Student: The target is arsenate reductase from Actinomycetota, possibly just one domain: MDYVAVNYRKEPPDEATLRDILGKLEDEPTALVRRDALFKKLELTDADVSTVDQIVETILANKMIMQRPVVVVGDTAIIGRPKERIRELLGG

The starting binder is an antibody Fv: VH: QVQLVQSGAEVKKPGASVKVSCKASGYTFTRRPVNWMRQAPGQGLEWMGWIMVIFGSPTYADKFQGRVTFTLDTSISTAYMELSRLRSDDTAVYYCARRGGDEDGGGRNKMIWGQGTLVTVSS VL: DVVMTQSPLSLPVTLGQPASISCRSSQSLLIFDDISILHWYLQKPGQSPQLLIYLASDRASGVPDRFSGSGSGTDFTLKISRVEAEDVGVYYCMQYLHNPWTFGQGTKLEIK

Computed backbone of the complex, before any changes:
């Protein structure tokens, strides 16, 4: 599992951490779920991960499906890792 | 255009409560947390906390824990801050604010502030 | 709580002269060893605060290049190379890495 919470030590996300990320995410909440081979293997559709509860349940059941890295600073959570992207998104 | 429009000025007596509203427009209300700050006359800014709008989940600065309540009415895109057991040193301009994002036409590096609500607490 | 200490608190400046404002935090504001979660705001009379500098050194959109920010970790400086009449107001540094978010006391810049 590869995510970063700036105010947290690096640890696997629990439900509380996932909900904190989802409440702060710059992108739409559903963007936290990767649309990759695992998504397809699990036979998921966009409708299956449209609500926050569905997203949390899906990621808790299948931790590899979560987008990473995730950076959390203050009231903002960001998917991505280059410093330039972080600086762009944490402005203001 | 993104706007946060706050309720009008209030005059309260010590011991009363005040509820300030913050109506959002021009963005999907649930996308961003709403922050609350205040500024006493001639003083600096003070962060009171935020509410994660998507959940209705508040976080309060310790100084205000037990006296402040953040609530929402998502049907009218409005956040509320209620401060109870008012004292004269609660006299301040109260602000709601949220961070800019992609929906602001590239305004990522600015906070969107309400116009402020003066609350005066006097005997 | 992270204490943000500004100096000076009052800054009278002659038009066209430089100005410098210091901000110190009681705790490090770094993430990834090199990004400081520190903003500078200007509050003009009767207005809400406006962002000038984000992440210690980056100018916000529309901010003139006479404003610059520097520093890292705990020690930060805002400089104005040539003060103009429109620069009057109160300058605040602010951190939002640690809860509660905290502001410096403010530096009131005035034209003398």
């Amino acid at each position: 599992m590869d995510y970063v919470a700036v105010n947290y030590r690096k640890e696997p996300p629990d439900e509380a951490t996932l909900r904190d990320i989802l409440g702060k995410l710059e992108d739409e909440p559903t963007a936290l779920v990767r649309r990759d081979a695992l998504f397809k293997k699990l036979e998921l559709t966009d409708a299956d991960v449209s609500t926050v509860d569905q997203i949390v349940e899906t990621i808790l059941a299948n931790k590899m499906i979560m987008q990473r890295p995730v950076v959390v600073v203050g009231d903002t959570a960001i998917i991505g890792r280059p410093k330039e992207r972080i600086r762009e998104l944490l402005g203001g | 255009q993104v706007q946060l429009v706050q309720s009008g000025a209030e005059v309260k007596k010590p011991g009363a409560s005040v509820k300030v509203s913050c109506k959002a427009s021009g963005y999907t209300f649930t996308r961003r947390p709403v922050n609350w700050m205040r500024q006493a006359p001639g003083q600096g800014l003070e962060w009171m906390g935020w509410i994660m709008v998507i959940f209705g989940s508040p976080t309060y600065a310790d100084k205000f824990q037990g006296r402040v309540t953040f609530t929402l009415d998502t049907s009218i895109s409005t956040a509320y801050m209620e401060l109870s057991r008012l004292r004269s040193d609660d006299t301040a301009v109260y602000y709601c604010a949220r961070r800019g994002g992609d929906e602001d036409g590239g305004g990522r590096n600015k906070m969107i502030w309400g116009q402020g609500t003066l609350v005066t607490v006097s005997s | 709580d992270v204490v943000m200490t500004q100096s000076p608190l009052s800054l009278p400046v002659t038009l066209g002269q430089p100005a410098s404002i210091s901000c110190r935090s009681s705790q490090s504001l770094l993430i990834f060893d090199d990004i400081s979660i520190l903003h500078w705001y200007l509050q003009k009379p009767g207005q809400s605060p406006q962002l000038l500098i984000y992440l210690a050194s980056d100018r916000a959109s529309g901010v003139p290049d006479r404003f610059s920010g520097s520093g890292s970790g705990t020690d930060f400086t805002l400089k104005i190379s040539r003060v103009e009449a429109e620069d009057v107001g109160v300058y605040y540094c602010m951190q939002y890495l640690h809860n509660p978010w905290t502001f410096g006391q403010g530096t009131k810049l005035e034209i003398k």

Where does it sit?

Tutor: Every complex here is a prediction, and effects on binding are computed from those models rather than measured. H: and L: mark the antibody's heavy and light chains, target residues have no prefix, and numbering is sequential along each chain.

The heavy chain meets a helix around Lys24, acidic Glu26 and Glu28, and the Asp75 loop. The light chain covers hydrophobic Val71, Val73, Ile86 and Leu90, beside basic Lys83 and Arg87. Both reach the tail, which ends at Gly92.

Student: What happens in the first trial, L:F32I with L:L97T?

Tutor: It scores far below the start. L:Phe32 originally rests against Val71 and Ile86, while L:Leu97 has no steady contact. Losing the aromatic ring may be costly, but the mutations come together and the variant cannot be placed reliably.

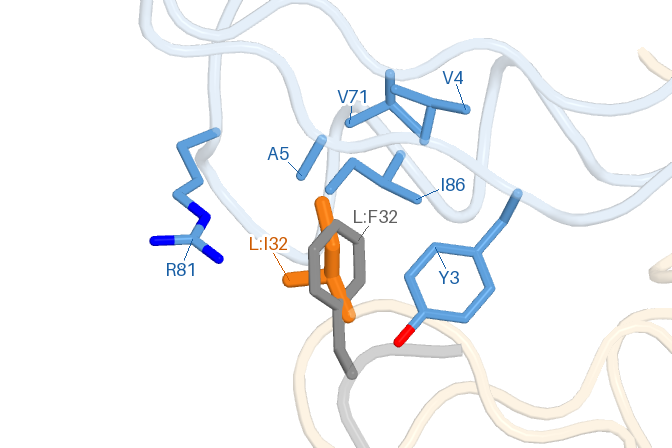
L:F32I near Tyr3, Val71 and Ile86, with the old side chain gray, the new orange and target residues blue. In every panel, a dashed line is a polar contact in that particular model; the text goes by what most predictions agree on, which may be fewer bonds.

Student: And H:N109G with H:K110R?

Tutor: Predicted binding is about the same, so the start remains the parent sequence. The backbone hydrogen bond from H:109 moves from Gly92 to Gly91, and such a bond needs no side chain. Either residue at H:110 only grazes the tail.

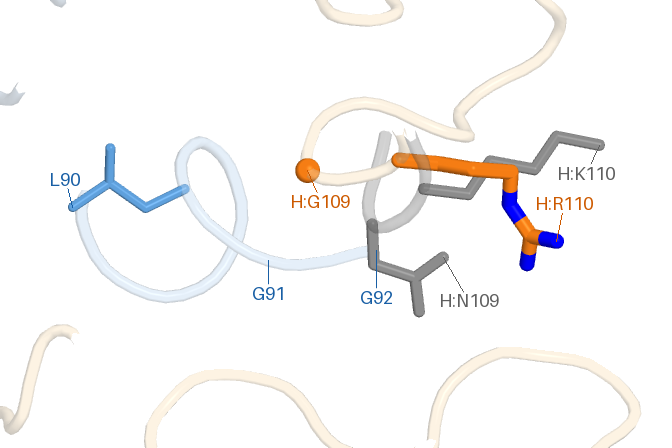
H:N109G and H:K110R beside Leu90, Gly91 and Gly92.

Student: What about H:R99I alone?

Tutor: Predicted binding is far weaker, with no dependable pose. H:Arg99, in CDR-H3, forms a salt bridge with Asp75 and hydrogen bonds to Thr76 and the Gly92 backbone. Isoleucine's side chain can do neither, which probably explains the loss.

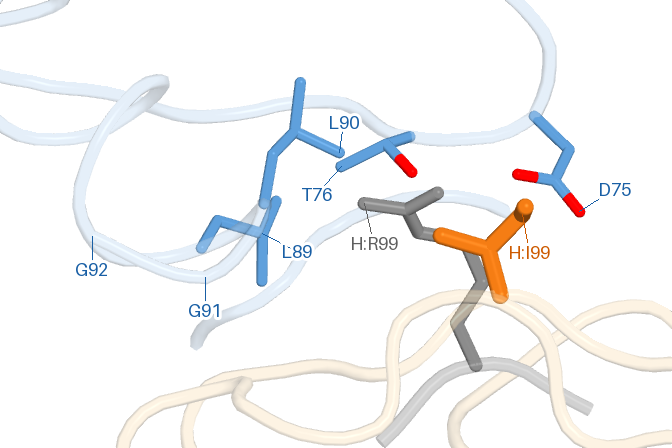
H:R99I beside Asp75, Thr76 and Gly92.

Student: How does H:P33I fare with H:N109G?

Tutor: The pair scores above the start and becomes the parent sequence. H:Ile33 keeps proline's contact with Asp75 and also reaches Lys24. H:Gly109 now bonds backbone to backbone with Leu89, while light-chain contacts with Ile86 and Leu90 drop away. Since H:N109G appeared in a neutral pair earlier, the added packing is a plausible cause, though it is not isolated.

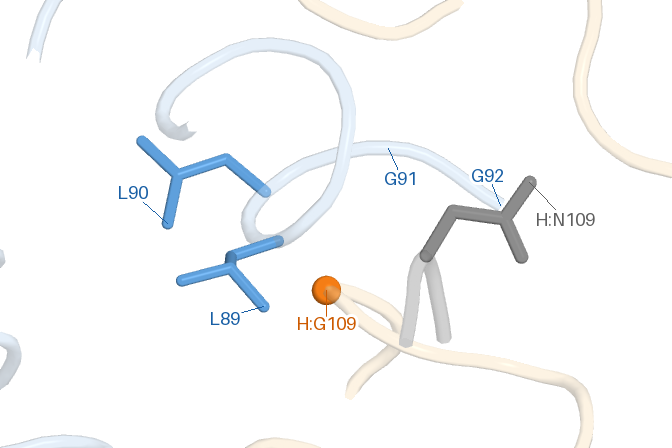
H:N109G beside Leu89 and Gly92.

Student: What do H:M52N and L:Y96F do?

Tutor: They score level with the parent sequence and are not kept. H:Met52 lies against Asp20, Gly23 and Lys24; asparagine hydrogen bonds to Asp20 instead, perhaps an even trade. L:Phe96 only brushes Val73, where tyrosine packed.

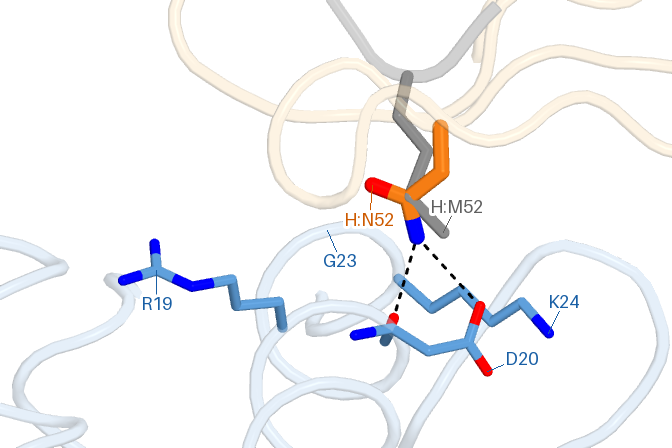
H:M52N beside Asp20, Gly23 and Lys24.

Student: And the single mutation L:D34G?

Tutor: Predicted binding is stronger, and the mutation carries forward. This CDR-L1 position gives up its salt bridge to Lys83, and glycine makes no steady contact. However, L:Phe32 regains Ile86, H:Arg99 bonds to Gly92 again, and H:Arg108 replaces it as a partner for Glu26. A more flexible loop may let the interface settle better.

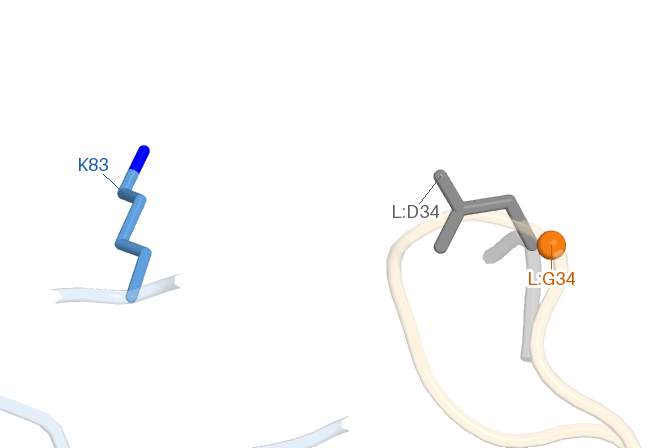
L:D34G beside Lys83.

Student: What follows from H:D102Y with L:L55W?

Tutor: That design scores far below the parent sequence. Tyrosine removes a negative charge near Glu26 and Asp27 and lies along Asp27 to Pro29. Tryptophan exchanges leucine's contacts with Arg87 and Leu90 for Ile78, Pro82 and Ile86. The antibody shifts, and H:Arg31 loses its salt bridge to Glu28. One or both rings may be too bulky for the original fit.

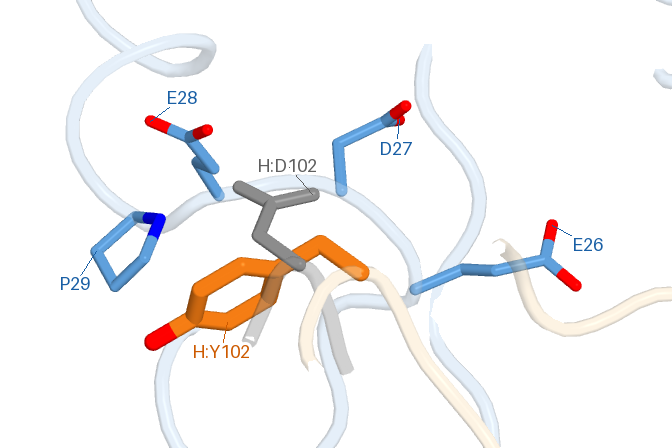
H:D102Y near Glu26 to Pro29, with the old binder laid onto the new pose.

Student: And H:D102S by itself?

Tutor: Predicted binding hardly changes, so aspartate stays. Serine keeps the backbone hydrogen bond to Glu26 and removes the like-charge pairing, while contacts around the tail rearrange. That repulsion seems to cost little.

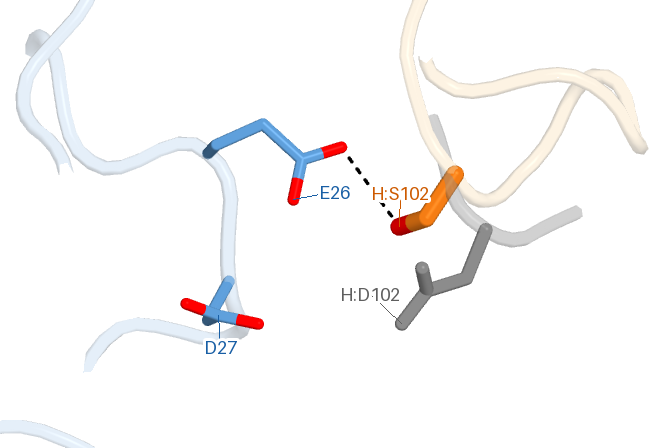
H:D102S beside Glu26 and Asp27.

Student: How about L:S57E with L:Y96R?

Tutor: It roughly ties with the parent sequence, which stays. L:Glu57 turns a glancing contact with Arg87 into a salt bridge. L:Arg96 replaces packing on Val73 and Gly92 with a salt bridge to Asp75 and hydrogen bonds to Thr76 and nearby backbone. But H:Arg99 loses its bond to Thr76, so the arginines may compete. Burying charges also costs hydration, which could offset the new bonds.

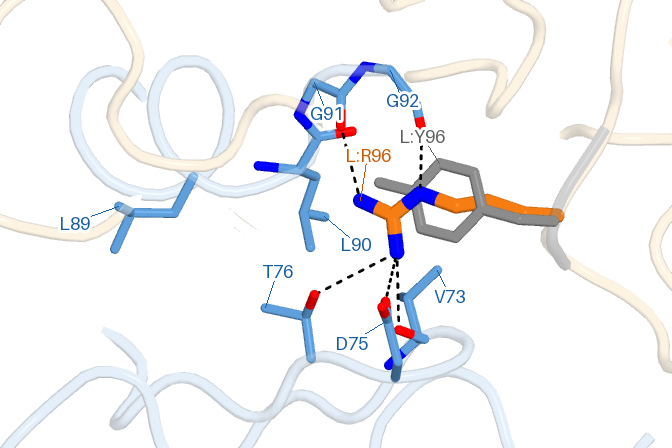
L:Y96R among Val73, Asp75, Thr76 and Leu90.

Student: What of H:R31D, H:D102R and L:Y54Q together?

Tutor: Predicted binding is much weaker. H:Arg31 had a salt bridge to Glu28 and a hydrogen bond to the Glu26 backbone; aspartate holds neither. H:Arg102 leaves Glu26 for a salt bridge with Glu88, and L:Gln54 keeps tyrosine's contact with Gly91. Reversing the charge at H:31, beside an acidic patch, is a likely but unproven cause.

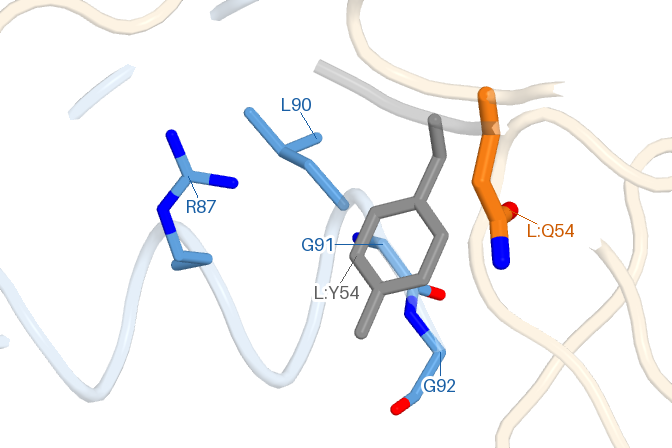
L:Y54Q beside Arg87, Leu90 and Gly91.

Student: And H:R31H, H:F55Q and L:I35E?

Tutor: These score far below the parent sequence, and no reliable pose emerges. Mostly neutral histidine is a poor partner for Glu28, and glutamine lacks the ring that H:Phe55 sets against Arg19 and Val52. Glutamate adds charge where L:Ile35 skimmed Ile86 and Arg87. Any of these could contribute.

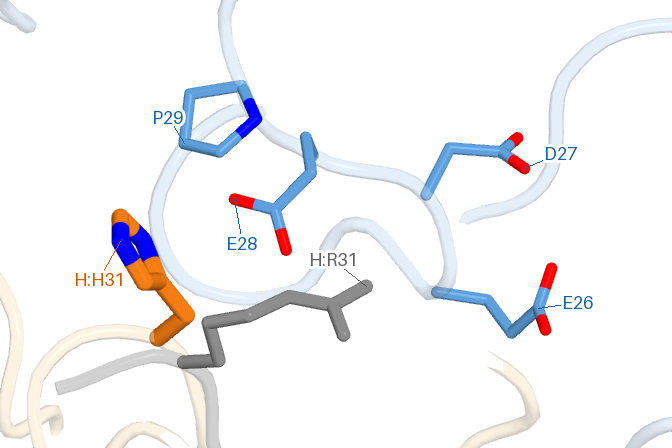
H:R31H beside Glu26, Asp27 and Glu28.

Student: What happens with H:T30S, H:R32G and H:G107V?

Tutor: The trio scores above the parent sequence and replaces it. H:Arg32 gives up its salt bridge and hydrogen bond to Glu26, leaving a glycine that just grazes Gly23. Neither H:30 nor H:107 has a steady contact before or after. Elsewhere, H:Arg31 gains a bond to the Asp27 backbone and H:Phe55 reaches Leu22 and Gly23, although H:Asn35 loses its bond to Asp75. Removing a long side chain may let its neighbours sit closer, but no single mutation can take the credit.

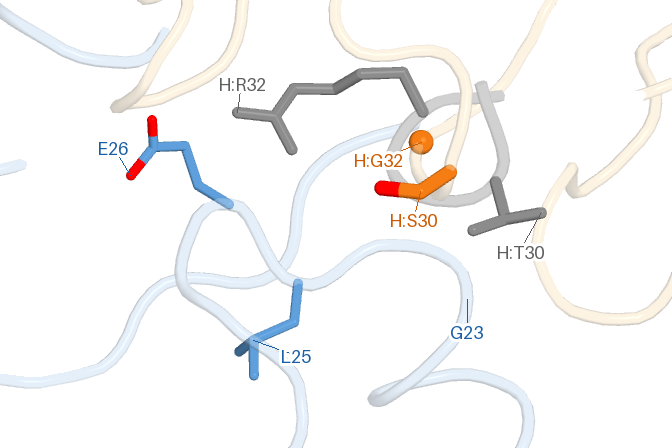
H:R32G and H:T30S near Gly23, Leu25 and Glu26.

Student: What does H:M52S do?

Tutor: Predicted binding is essentially unchanged, and methionine stays. Serine gives up the packing along Asp20, Gly23 and Lys24, keeping only a faint touch on Gly23, while H:Asn35 regains Asp75. Along with the asparagine variant, this suggests a tolerant position.

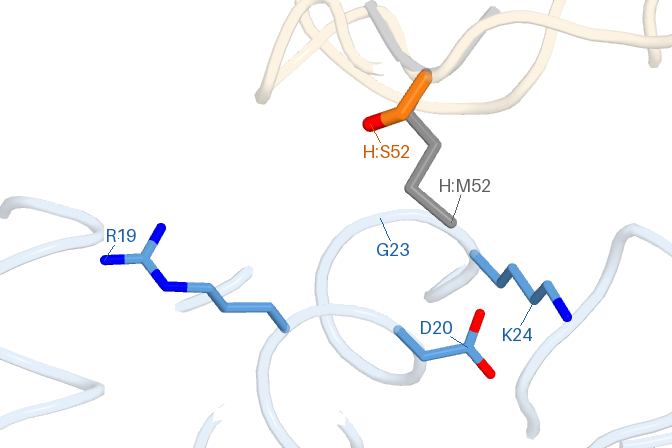
H:M52S beside Asp20, Gly23 and Lys24.

Student: How do H:D102E, H:R108P and L:Y96F fare?

Tutor: They score far below the parent sequence. H:Arg108 had salt bridges to Glu26 and Glu88; proline instead meets Val73 and Thr76 in a shifted pose. H:Glu102 loses the backbone bond to Glu26, and L:Phe96 lacks the hydroxyl to bond with Leu90. Proline, which removes charge and constrains CDR-H3, is the leading suspect, though it is not tested alone.

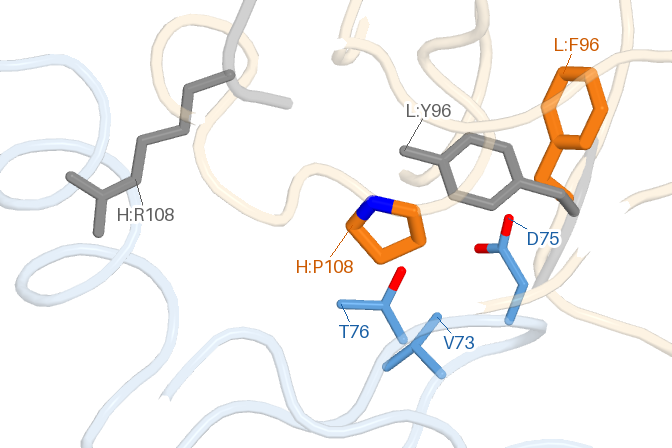
H:R108P and L:Y96F near Val73, Asp75 and Thr76, with the old binder laid onto the new pose.

Student: And H:R99I, H:G109E and L:D33L?

Tutor: Predicted binding is far weaker, and the complex cannot be modelled confidently. H:Gly109 only skimmed Glu88 to Gly91, and L:Asp33 barely reached Lys83. Glutamate near Glu88 may be unfavorable, but losing the H:Arg99 bonds to Asp75 and Thr76 could suffice, given how H:R99I fared alone.

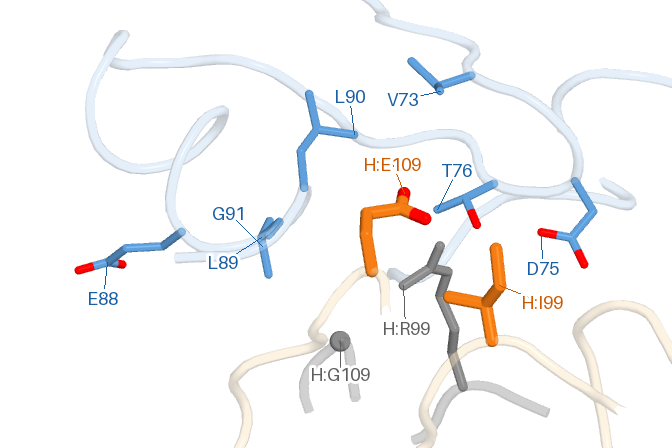
H:R99I and H:G109E near Asp75, Thr76 and Glu88.

Student: Which design is best overall?

Tutor: The one carrying H:T30S, H:R32G, H:P33I, H:G107V, H:N109G and L:D34G. It scores far above the start, with a confidently predicted interface: VH: QVQLVQSGAEVKKPGASVKVSCKASGYTFSRGIVNWMRQAPGQGLEWMGWIMVIFGSPTYADKFQGRVTFTLDTSISTAYMELSRLRSDDTAVYYCARRGGDEDGGVRGKMIWGQGTLVTVSS VL: DVVMTQSPLSLPVTLGQPASISCRSSQSLLIFDGISILHWYLQKPGQSPQLLIYLASDRASGVPDRFSGSGSGTDFTLKISRVEAEDVGVYYCMQYLHNPWTFGQGTKLEIK

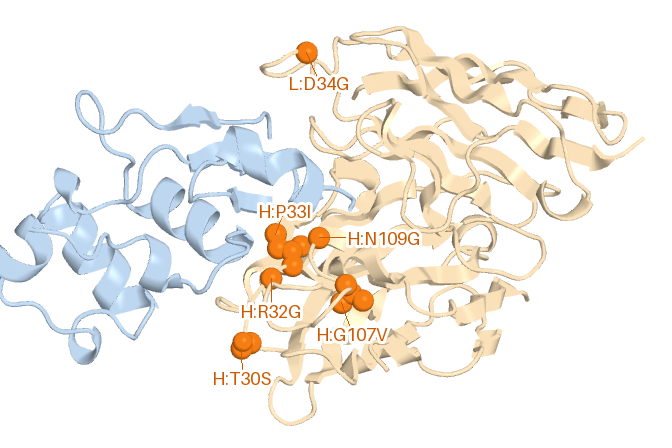
The final complex, with the target pale blue, the binder pale orange and side chains that differ from the start as orange spheres.

Student: So what does this target want from a binder?

Tutor: The predictions favor arginines facing its acidic residues. H:Arg99 at Asp75 has the clearest support; the evidence for H:Arg31 at Glu28 and H:Arg108 at Glu26 and Glu88 comes from combined mutations. They also appear to favor hydrophobic packing: H:Ile33 by Lys24, H:Phe55 by Val52, L:Phe32 on Val71 and Ile86, and L:Leu55 on Leu90.

Not every salt bridge helps, since glycine is preferred at L:34 and accommodated at H:32. Serine is tolerated at H:52 and H:102. The predictions argue against replacing the key arginines and, less certainly, against removing those phenylalanines or putting large rings at H:102 and L:55 together.